Side-chain substitutions in a minibinder against a DUF952 protein

The target was a DUF952 domain-containing protein from Dikarya.

Target sequence: MTQSLPFYLYKLVPSTSPVREPLPERLPVSELDQESGFIHLSTALQVPNTLKYFFKDEPLVYVLRIESERVIDDIRWESPDAKICGPRPDEGLFPHLYNGLRLGKNEVESIAVWTNEAGWDKAISQAKPWLLY

Starting binder sequence: NNANFDRPALFKMFKELLLGQGFSKDEIAFFEKAFSQADKLLDKGKTADEIKMILLKKHPDASSREQKIIKRIAFDIEREVKAARAAAQ

Backbone model:
Amino acid sequence: MTQSLPFYLYKLVPSTSPVREPLPERLPVSELDQESGFIHLSTALQVPNTLKYFFKDEPLVYVLRIESERVIDDIRWESPDAKICGPRPDEGLFPHLYNGLRLGKNEVESIAVWTNEAGWDKAISQAKPWLLY
Amino acid sequence: NNANFDRPALFKMFKELLLGQGFSKDEIAFFEKAFSQADKLLDKGKTADEIKMILLKKHPDASSREQKIIKRIAFDIEREVKAARAAAQ
């Protein structure tokens, strides 16, 4: 399981940066991603904690599902500050996309919009068939 | 270059992944059939992309989830082939 690469990766986008279809070639880059020099992504297993710790007070979130094969050669598995890296998913390692900060119609496979209803548990539970590893 | 990666190990790992994600008994049966077909196509020298296209054509009435199973089989095969190629270098 920890040696398996995920088929999907996920980008969480706050409501203050609304995602509209049709997608552009490049969505707006968050301040964090701009300062980091890479796009922060999550696996399906990491999405719940990312929501609970970093999107706690957001009223809704756009969840962008990405087929890994479109980006996998540009993914580095790193600690949040990129100081520790490894060859594959592992505890504390997150998928960081080093492709020049590009995320849009060519990377994103599908989009979900989840609402914060006294936490994220309801949205996550309802999304279980879609939130695949 | 090396399609002789441990196919039974991949089958077991993938089946366990699908079970852990709540795939139904019917979807697991579909995976088993599709993987068996992919295994035979590997023996014939087909690439992961060719396997994907052939299996999608063989299962024209596949559900969206069954189509994702086929695509995931091809993805995992390609990663195993790439890993085997890298280890041989």

All structures and binding outcomes described here were predicted by computer, and none was measured in an experiment.

Trial 1 made the substitution K82E in helix 4 of the starting binder, the first template, and gave a large predicted loss. K82 had no stable contact with the target, and the variant could not be placed reliably. A glutamate here may have been repelled by the target's nearby D73.

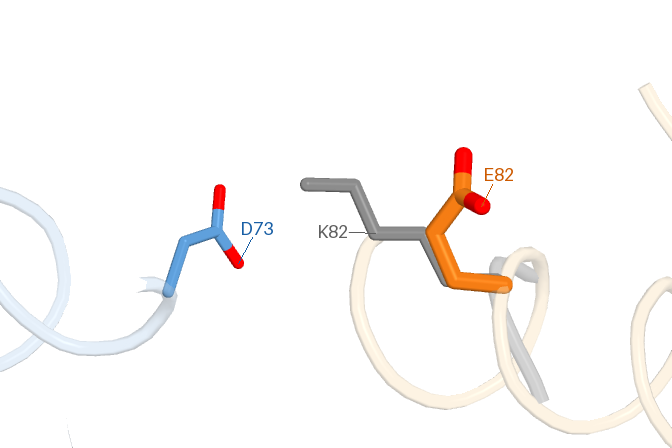
K82E overlaid on the template's pose near target D73, with the old side chain gray, the new one orange and the target's residues blue. The close-ups each come from a single predicted structure, whose polar contacts are dashed; only those that persist from model to model count as bonds in the text.

Trial 2, R72E in helix 4, came out far behind in the prediction. R72 had hydrogen-bonded to target S4 and to the backbone of L5 and Y133 while resting against F7, so it linked both ends of the target chain. Glutamate is shorter and cannot donate those bonds, which probably explains why no convincing binding mode emerged.

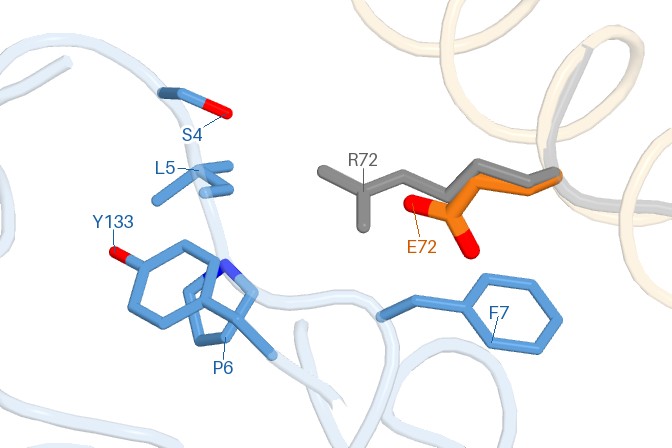
R72E overlaid on the template's pose, with target S4, L5, F7 and Y133.

In trial 3, F23I in a binder loop brought a predicted loss. The phenylalanine ring had lain against target L132. The variant's placement was uncertain, but a shorter, branched isoleucine may have been unable to cover that leucine as well.

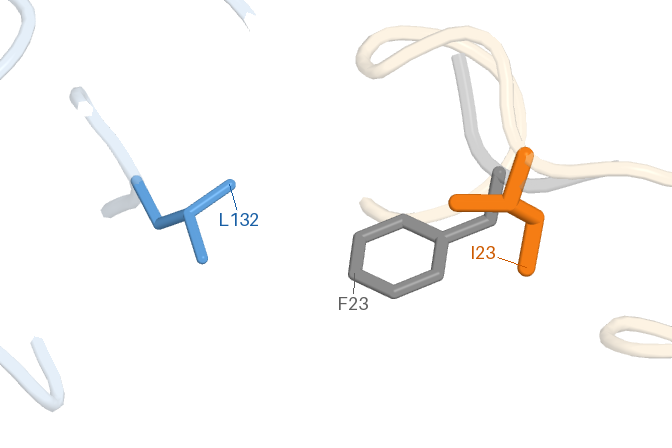
F23I beside target L132.

Trial 4 tried R79K in helix 4, and the predicted loss was large. R79 had leaned on target L5 and formed a salt bridge with D73, whereas the variant found no dependable position. Lysine preserved the charge, so arginine's reach or its broad, flat tip seems to have mattered in this template.

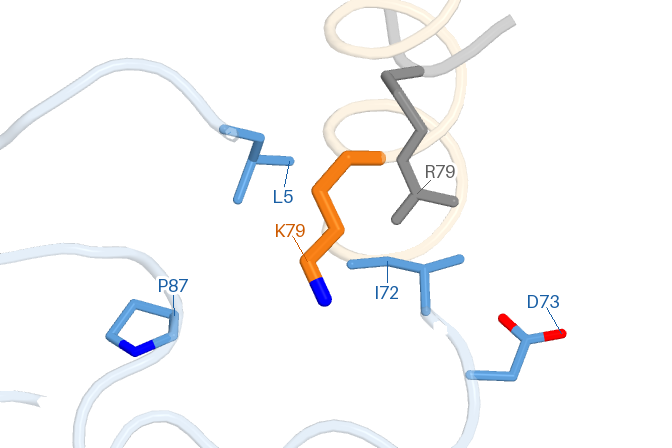
R79K with target L5, I72, D73 and P87.

With Q21M in helix 1, trial 5 fell far behind in the prediction. Q21 had touched target L132 and hydrogen-bonded to the backbone of Y133. Methionine is similar in size but has no amide, so losing that bond is a plausible cause, although the new contacts could not be established.

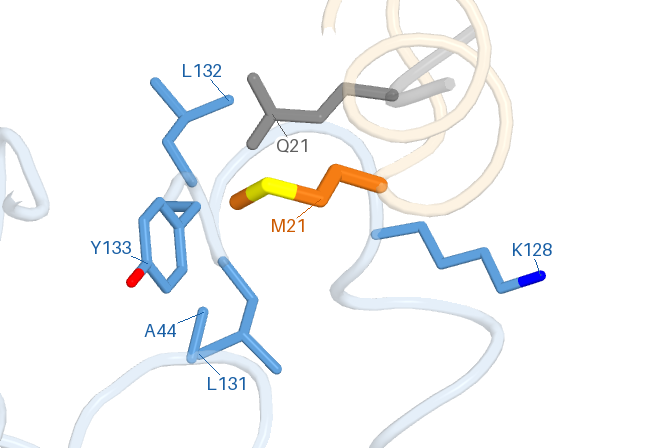
Q21M near target K128, L131, L132 and Y133.

Trial 6 introduced F75R in helix 4 and produced a large predicted loss. F75 had nestled among target L5, P6, F7 and E69, and the variant had no well-defined fit. Despite the glutamate, this patch is mostly nonpolar and probably suited an aromatic ring better than a charge that is costly to bury.

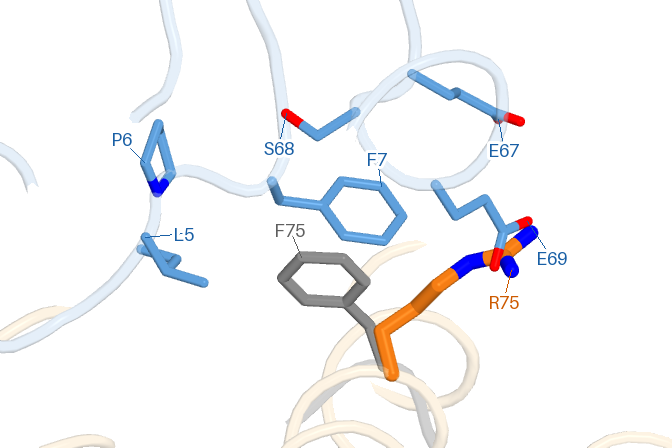
F75R overlaid on the template's pose among target L5, P6, F7 and E69.

Trial 7, R79L, came out behind in the prediction, with the binder's position left in doubt. Leucine could in principle keep the nonpolar contact with target L5, but not the salt bridge with D73. It cost less than lysine had, suggesting that positive charge alone was not what this position needed.

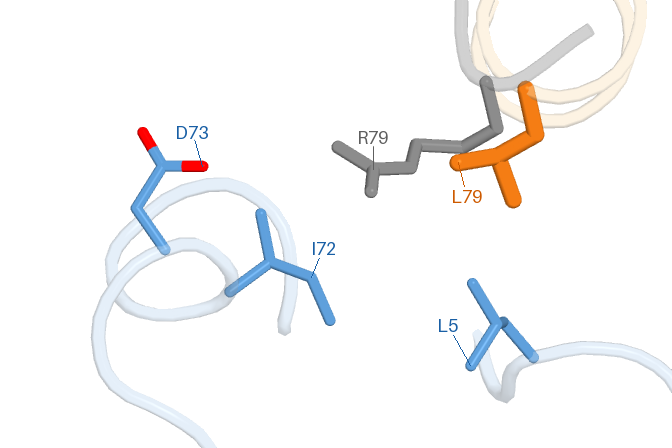
R79L beside target L5, I72 and D73.

In trial 8, Q21F led to a large predicted loss and no trustworthy model of the complex. Like methionine, phenylalanine could not reproduce the glutamine's hydrogen bond to the backbone of target Y133, and extra nonpolar surface apparently did not compensate. The starting binder remained the template.

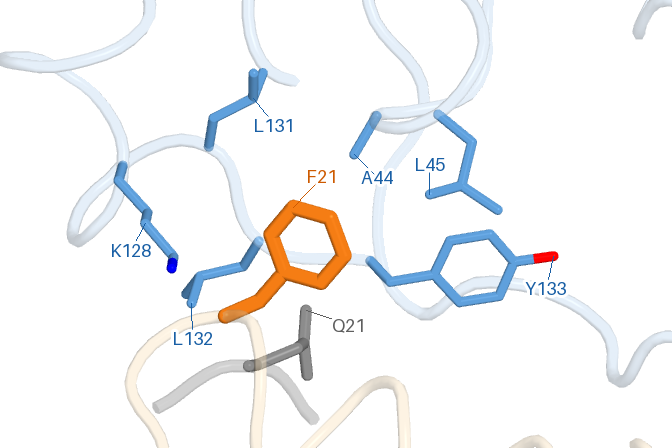
Q21F with target A44, L45, L131, L132 and Y133.

Trial 9 made E78K in helix 4 and yielded a predicted gain. E78 had lacked a steady partner, but K78 formed a salt bridge with target E69. Binder K82 also paired with target D73, while binder R79 retained only its contact with target L5. Reversing the charge likely matched this face of the helix to the two acidic residues opposite. The variant became the template.

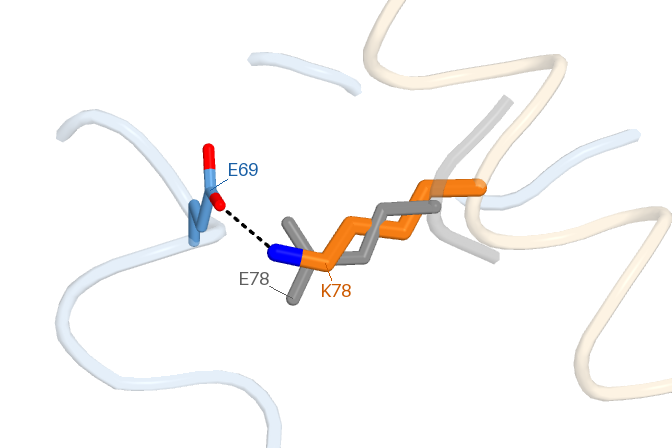
E78K beside target E69.

Trial 10 combined F75I, D76Y and R79I in helix 4 and landed far behind in the prediction. In the template, F75 had sat against target L5, P6, F7 and E69, D76 had grazed target S4 and L5, and R79 had rested on target L5. The variant could not be positioned with confidence. Removing the ring at 75 was a likely contributor, but the three effects could not be separated.

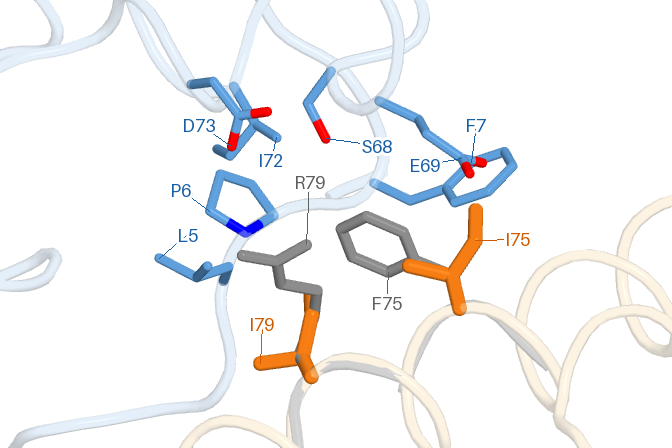
F75I and R79I overlaid on the template's pose, with target L5, P6, F7, E69 and D73.

K71R, R72A and K82R, all in helix 4, gave a large predicted loss in trial 11. K71 had only brushed target F7, R72 had held target S4, L5, F7 and Y133, and K82 had paired with target D73. No clear arrangement was found for the variant. Both lysine substitutions conserved charge, which made the truncation of R72 the main suspect, though it was not tested alone.

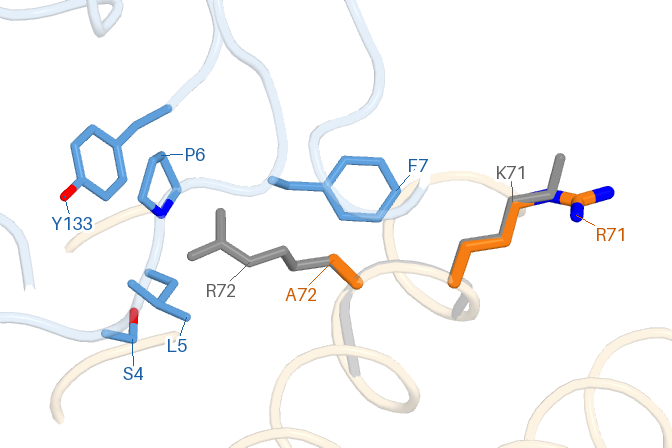
R72A and K71R overlaid on the template's pose near target S4, L5, F7 and Y133.

Trial 12 tested R72K by itself, and it came out far behind in the prediction. Keeping the charge was not enough to give a reliable placement. Arginine's planar guanidinium group donates hydrogen bonds in several directions, and lysine's single amine probably could not serve target S4, L5 and Y133 at once.

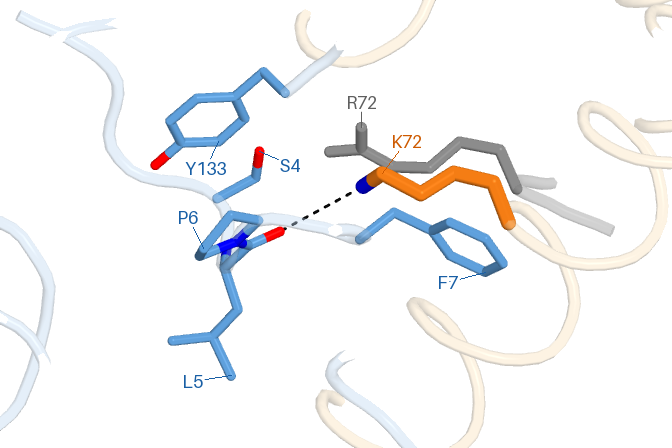
R72K with target S4, L5, F7 and Y133.

Trial 13 joined G20K in helix 1 with S64E and R79Q in helix 4, and came out ahead in the prediction. Binder residue 20 skimmed target K128 both before and after, residue 64 had no lasting contact in either form, and Q79 lay against target L5 as R79 had. These contacts did not explain the gain. Arginine may have become dispensable at 79 once binder K82 had taken over target D73. All three substitutions entered the template.

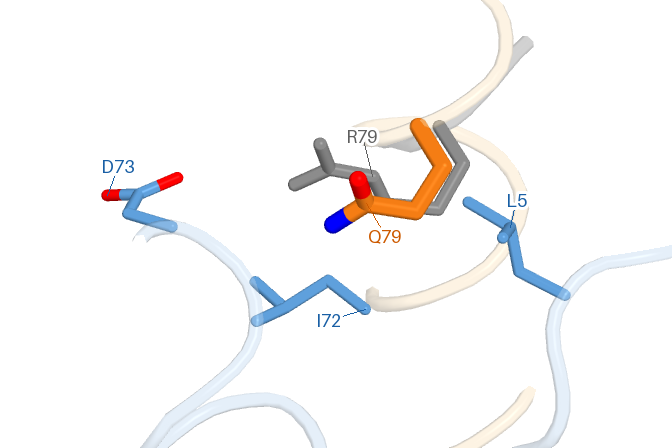
R79Q beside target L5, I72 and D73.

In trial 14, Q21V, R72W and A83Q together caused a large predicted loss. Q21 had contacted target L132 and bonded to the Y133 backbone. R72, no longer bonded to target S4, had still held the backbone of L5 and Y133 and touched F7, while A83 in helix 4 had scarcely reached target R88. The variant's geometry was unresolved, plausibly because two hydrogen-bonding side chains disappeared together.

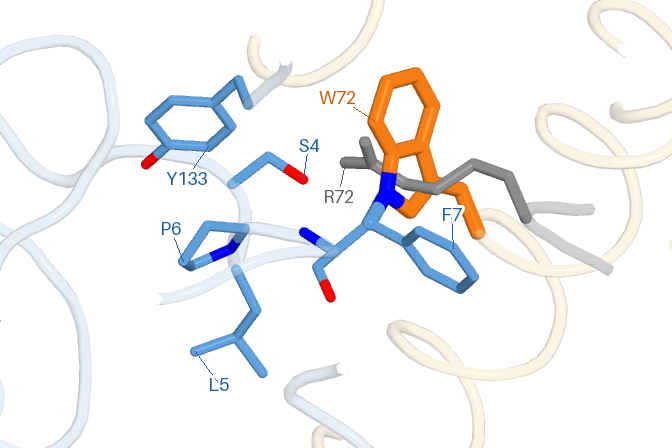
R72W among target S4, L5, P6, F7 and Y133.

Trial 15, Q21W, resulted in a predicted loss. Where glutamine had touched target L132 and bonded to the Y133 backbone, tryptophan spread over L45, L132 and Y133 and bonded to the backbone of L131. A broader footprint was thus no guarantee of improvement. Tryptophan's ability to donate a hydrogen bond may explain why it cost less than methionine or phenylalanine, although those were tried on an earlier template.

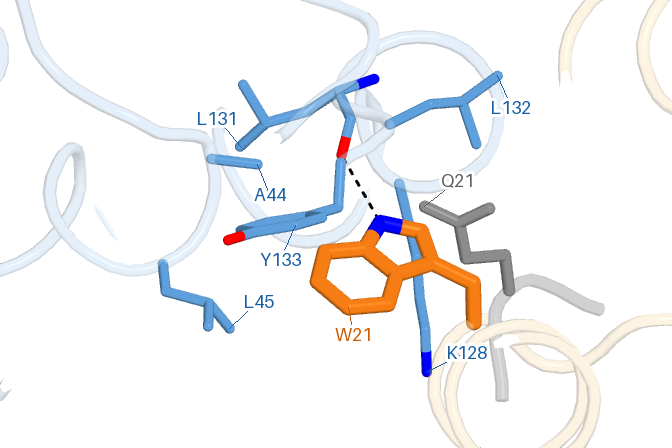
Q21W with target L45, L131, L132 and Y133.

Trial 16 put R65Y, R72E and K78H into helix 4, and the design dropped far behind in the prediction. Binder R65 had made only glancing contact with target P129, but R72 had bonded to the backbone of target L5 and Y133, and K78 had paired with target E69. The new contacts were too uncertain to read. R72E had already been damaging alone, and a mostly neutral histidine would probably weaken the salt bridge too.

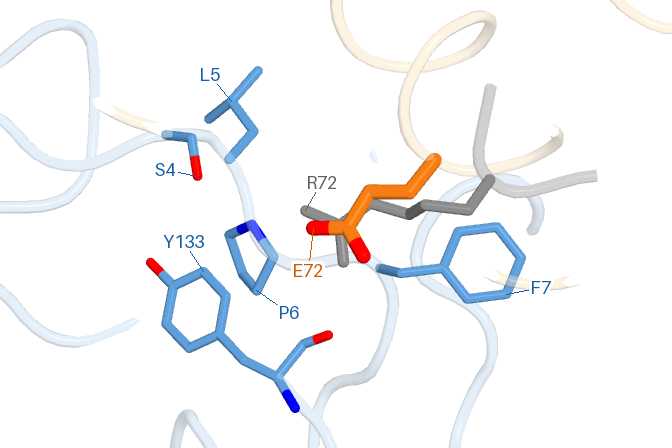
R72E near target S4, L5, F7 and Y133.

In trial 17, K68Y in helix 4 gave a large predicted gain. K68 had sat close to the target's R65, another positive charge. Y68 instead settled against target F7, Y8 and L132, and binder R72 gained close packing with target Y133. The substitution probably helped in two ways, by relieving repulsion and by laying a ring across nonpolar residues from both ends of the target. It was carried forward in the template.

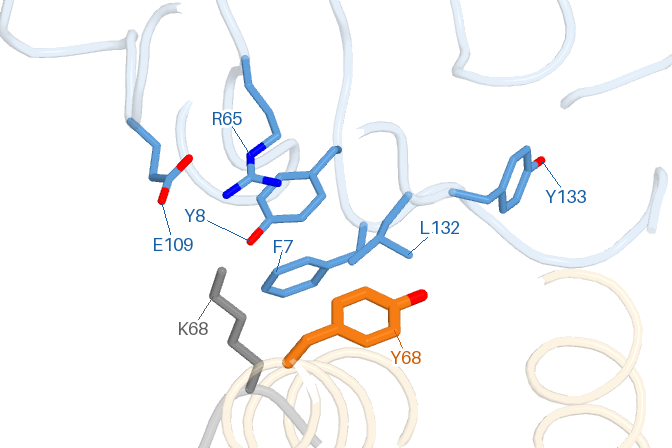
K68Y with target F7, Y8, R65, L132 and Y133.

Trial 18 combined Q21M, R65L and R72E, for a large predicted loss. Each original residue had hydrogen-bonded to the target's backbone, with binder Q21 reaching Y133, binder R65 reaching P129, and binder R72 reaching L5 and Y133. None of the new side chains could donate such a bond, and the variant had no credible placement. Binder Y68 apparently could not hold the interface without that support.

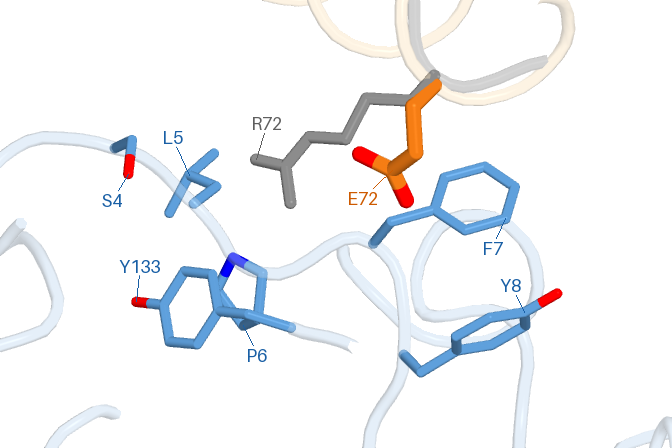
R72E overlaid on the template's pose, with target L5, F7, Y8 and Y133.

With K20W, F23Y and K78N, trial 19 came out far behind in the prediction. W20 reached target L45 where K20 had had no consistent partner, Y23 kept the contact with target L132, and N78 made a hydrogen bond to target E69 in place of the salt bridge. Weaker electrostatic attraction or a poorly accommodated hydroxyl at 23 could have contributed, but no single substitution could be blamed.

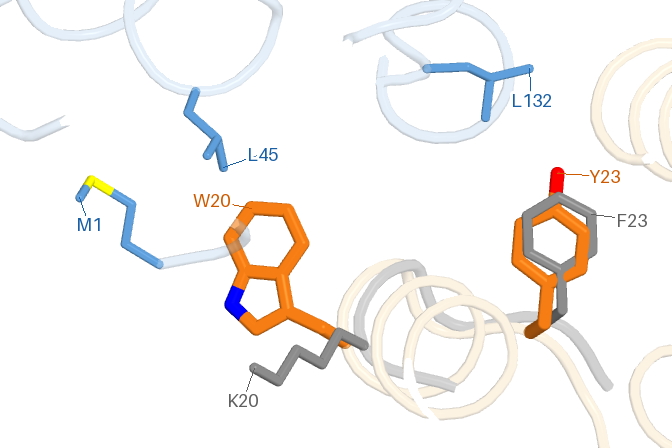
F23Y and K20W with target M1, L45 and L132.

The best design overall was the template from trial 17, which carried G20K, S64E, K68Y, E78K and R79Q. It came out far ahead of the starting binder in the prediction, and its interface was modelled with confidence.

Final binder sequence: NNANFDRPALFKMFKELLLKQGFSKDEIAFFEKAFSQADKLLDKGKTADEIKMILLKKHPDASEREQYIIKRIAFDIKQEVKAARAAAQ

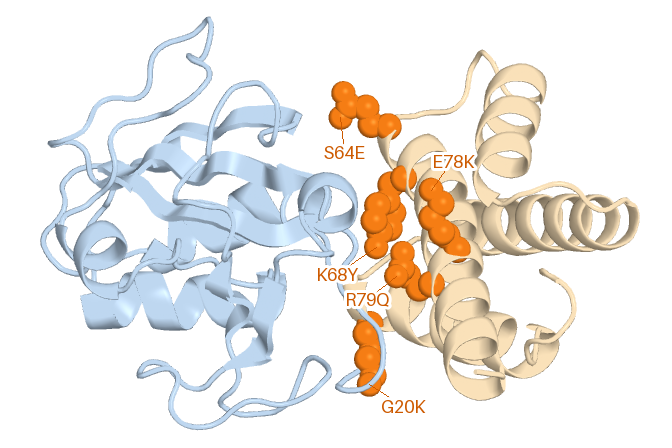
The whole final complex, with the target pale blue, the binder pale orange and the side chains that differ from the start as orange spheres.

Taken together, the predictions favored a binder that gripped both ends of the target chain, chiefly through helix 4. They favored arginine at binder position 72, bonding to the backbone of target L5 and Y133, and even lysine was a poor replacement. On either side they favored aromatic rings, with tyrosine at 68 against target F7, Y8 and L132, and phenylalanine at 75 against target L5, P6, F7, E69 and I72. Near the target's C-terminus, they preferred glutamine at 21 for its backbone hydrogen bond and phenylalanine at 23 for nonpolar contact. Binder M13, L17, R65 and K71 added contacts with target S4, Y133, P129 and F7 respectively, though none was varied alone.

Opposite the target's acidic E69 and D73, the predictions favored lysines at binder positions 78 and 82, and with those in place glutamine was acceptable at 79. They disfavored acidic residues at 72, 78 or 82, lysine at 68 beside the target's R65, a charge in place of the ring at 75, and trading the hydrogen bonds of binder Q21 or R72 for nonpolar bulk.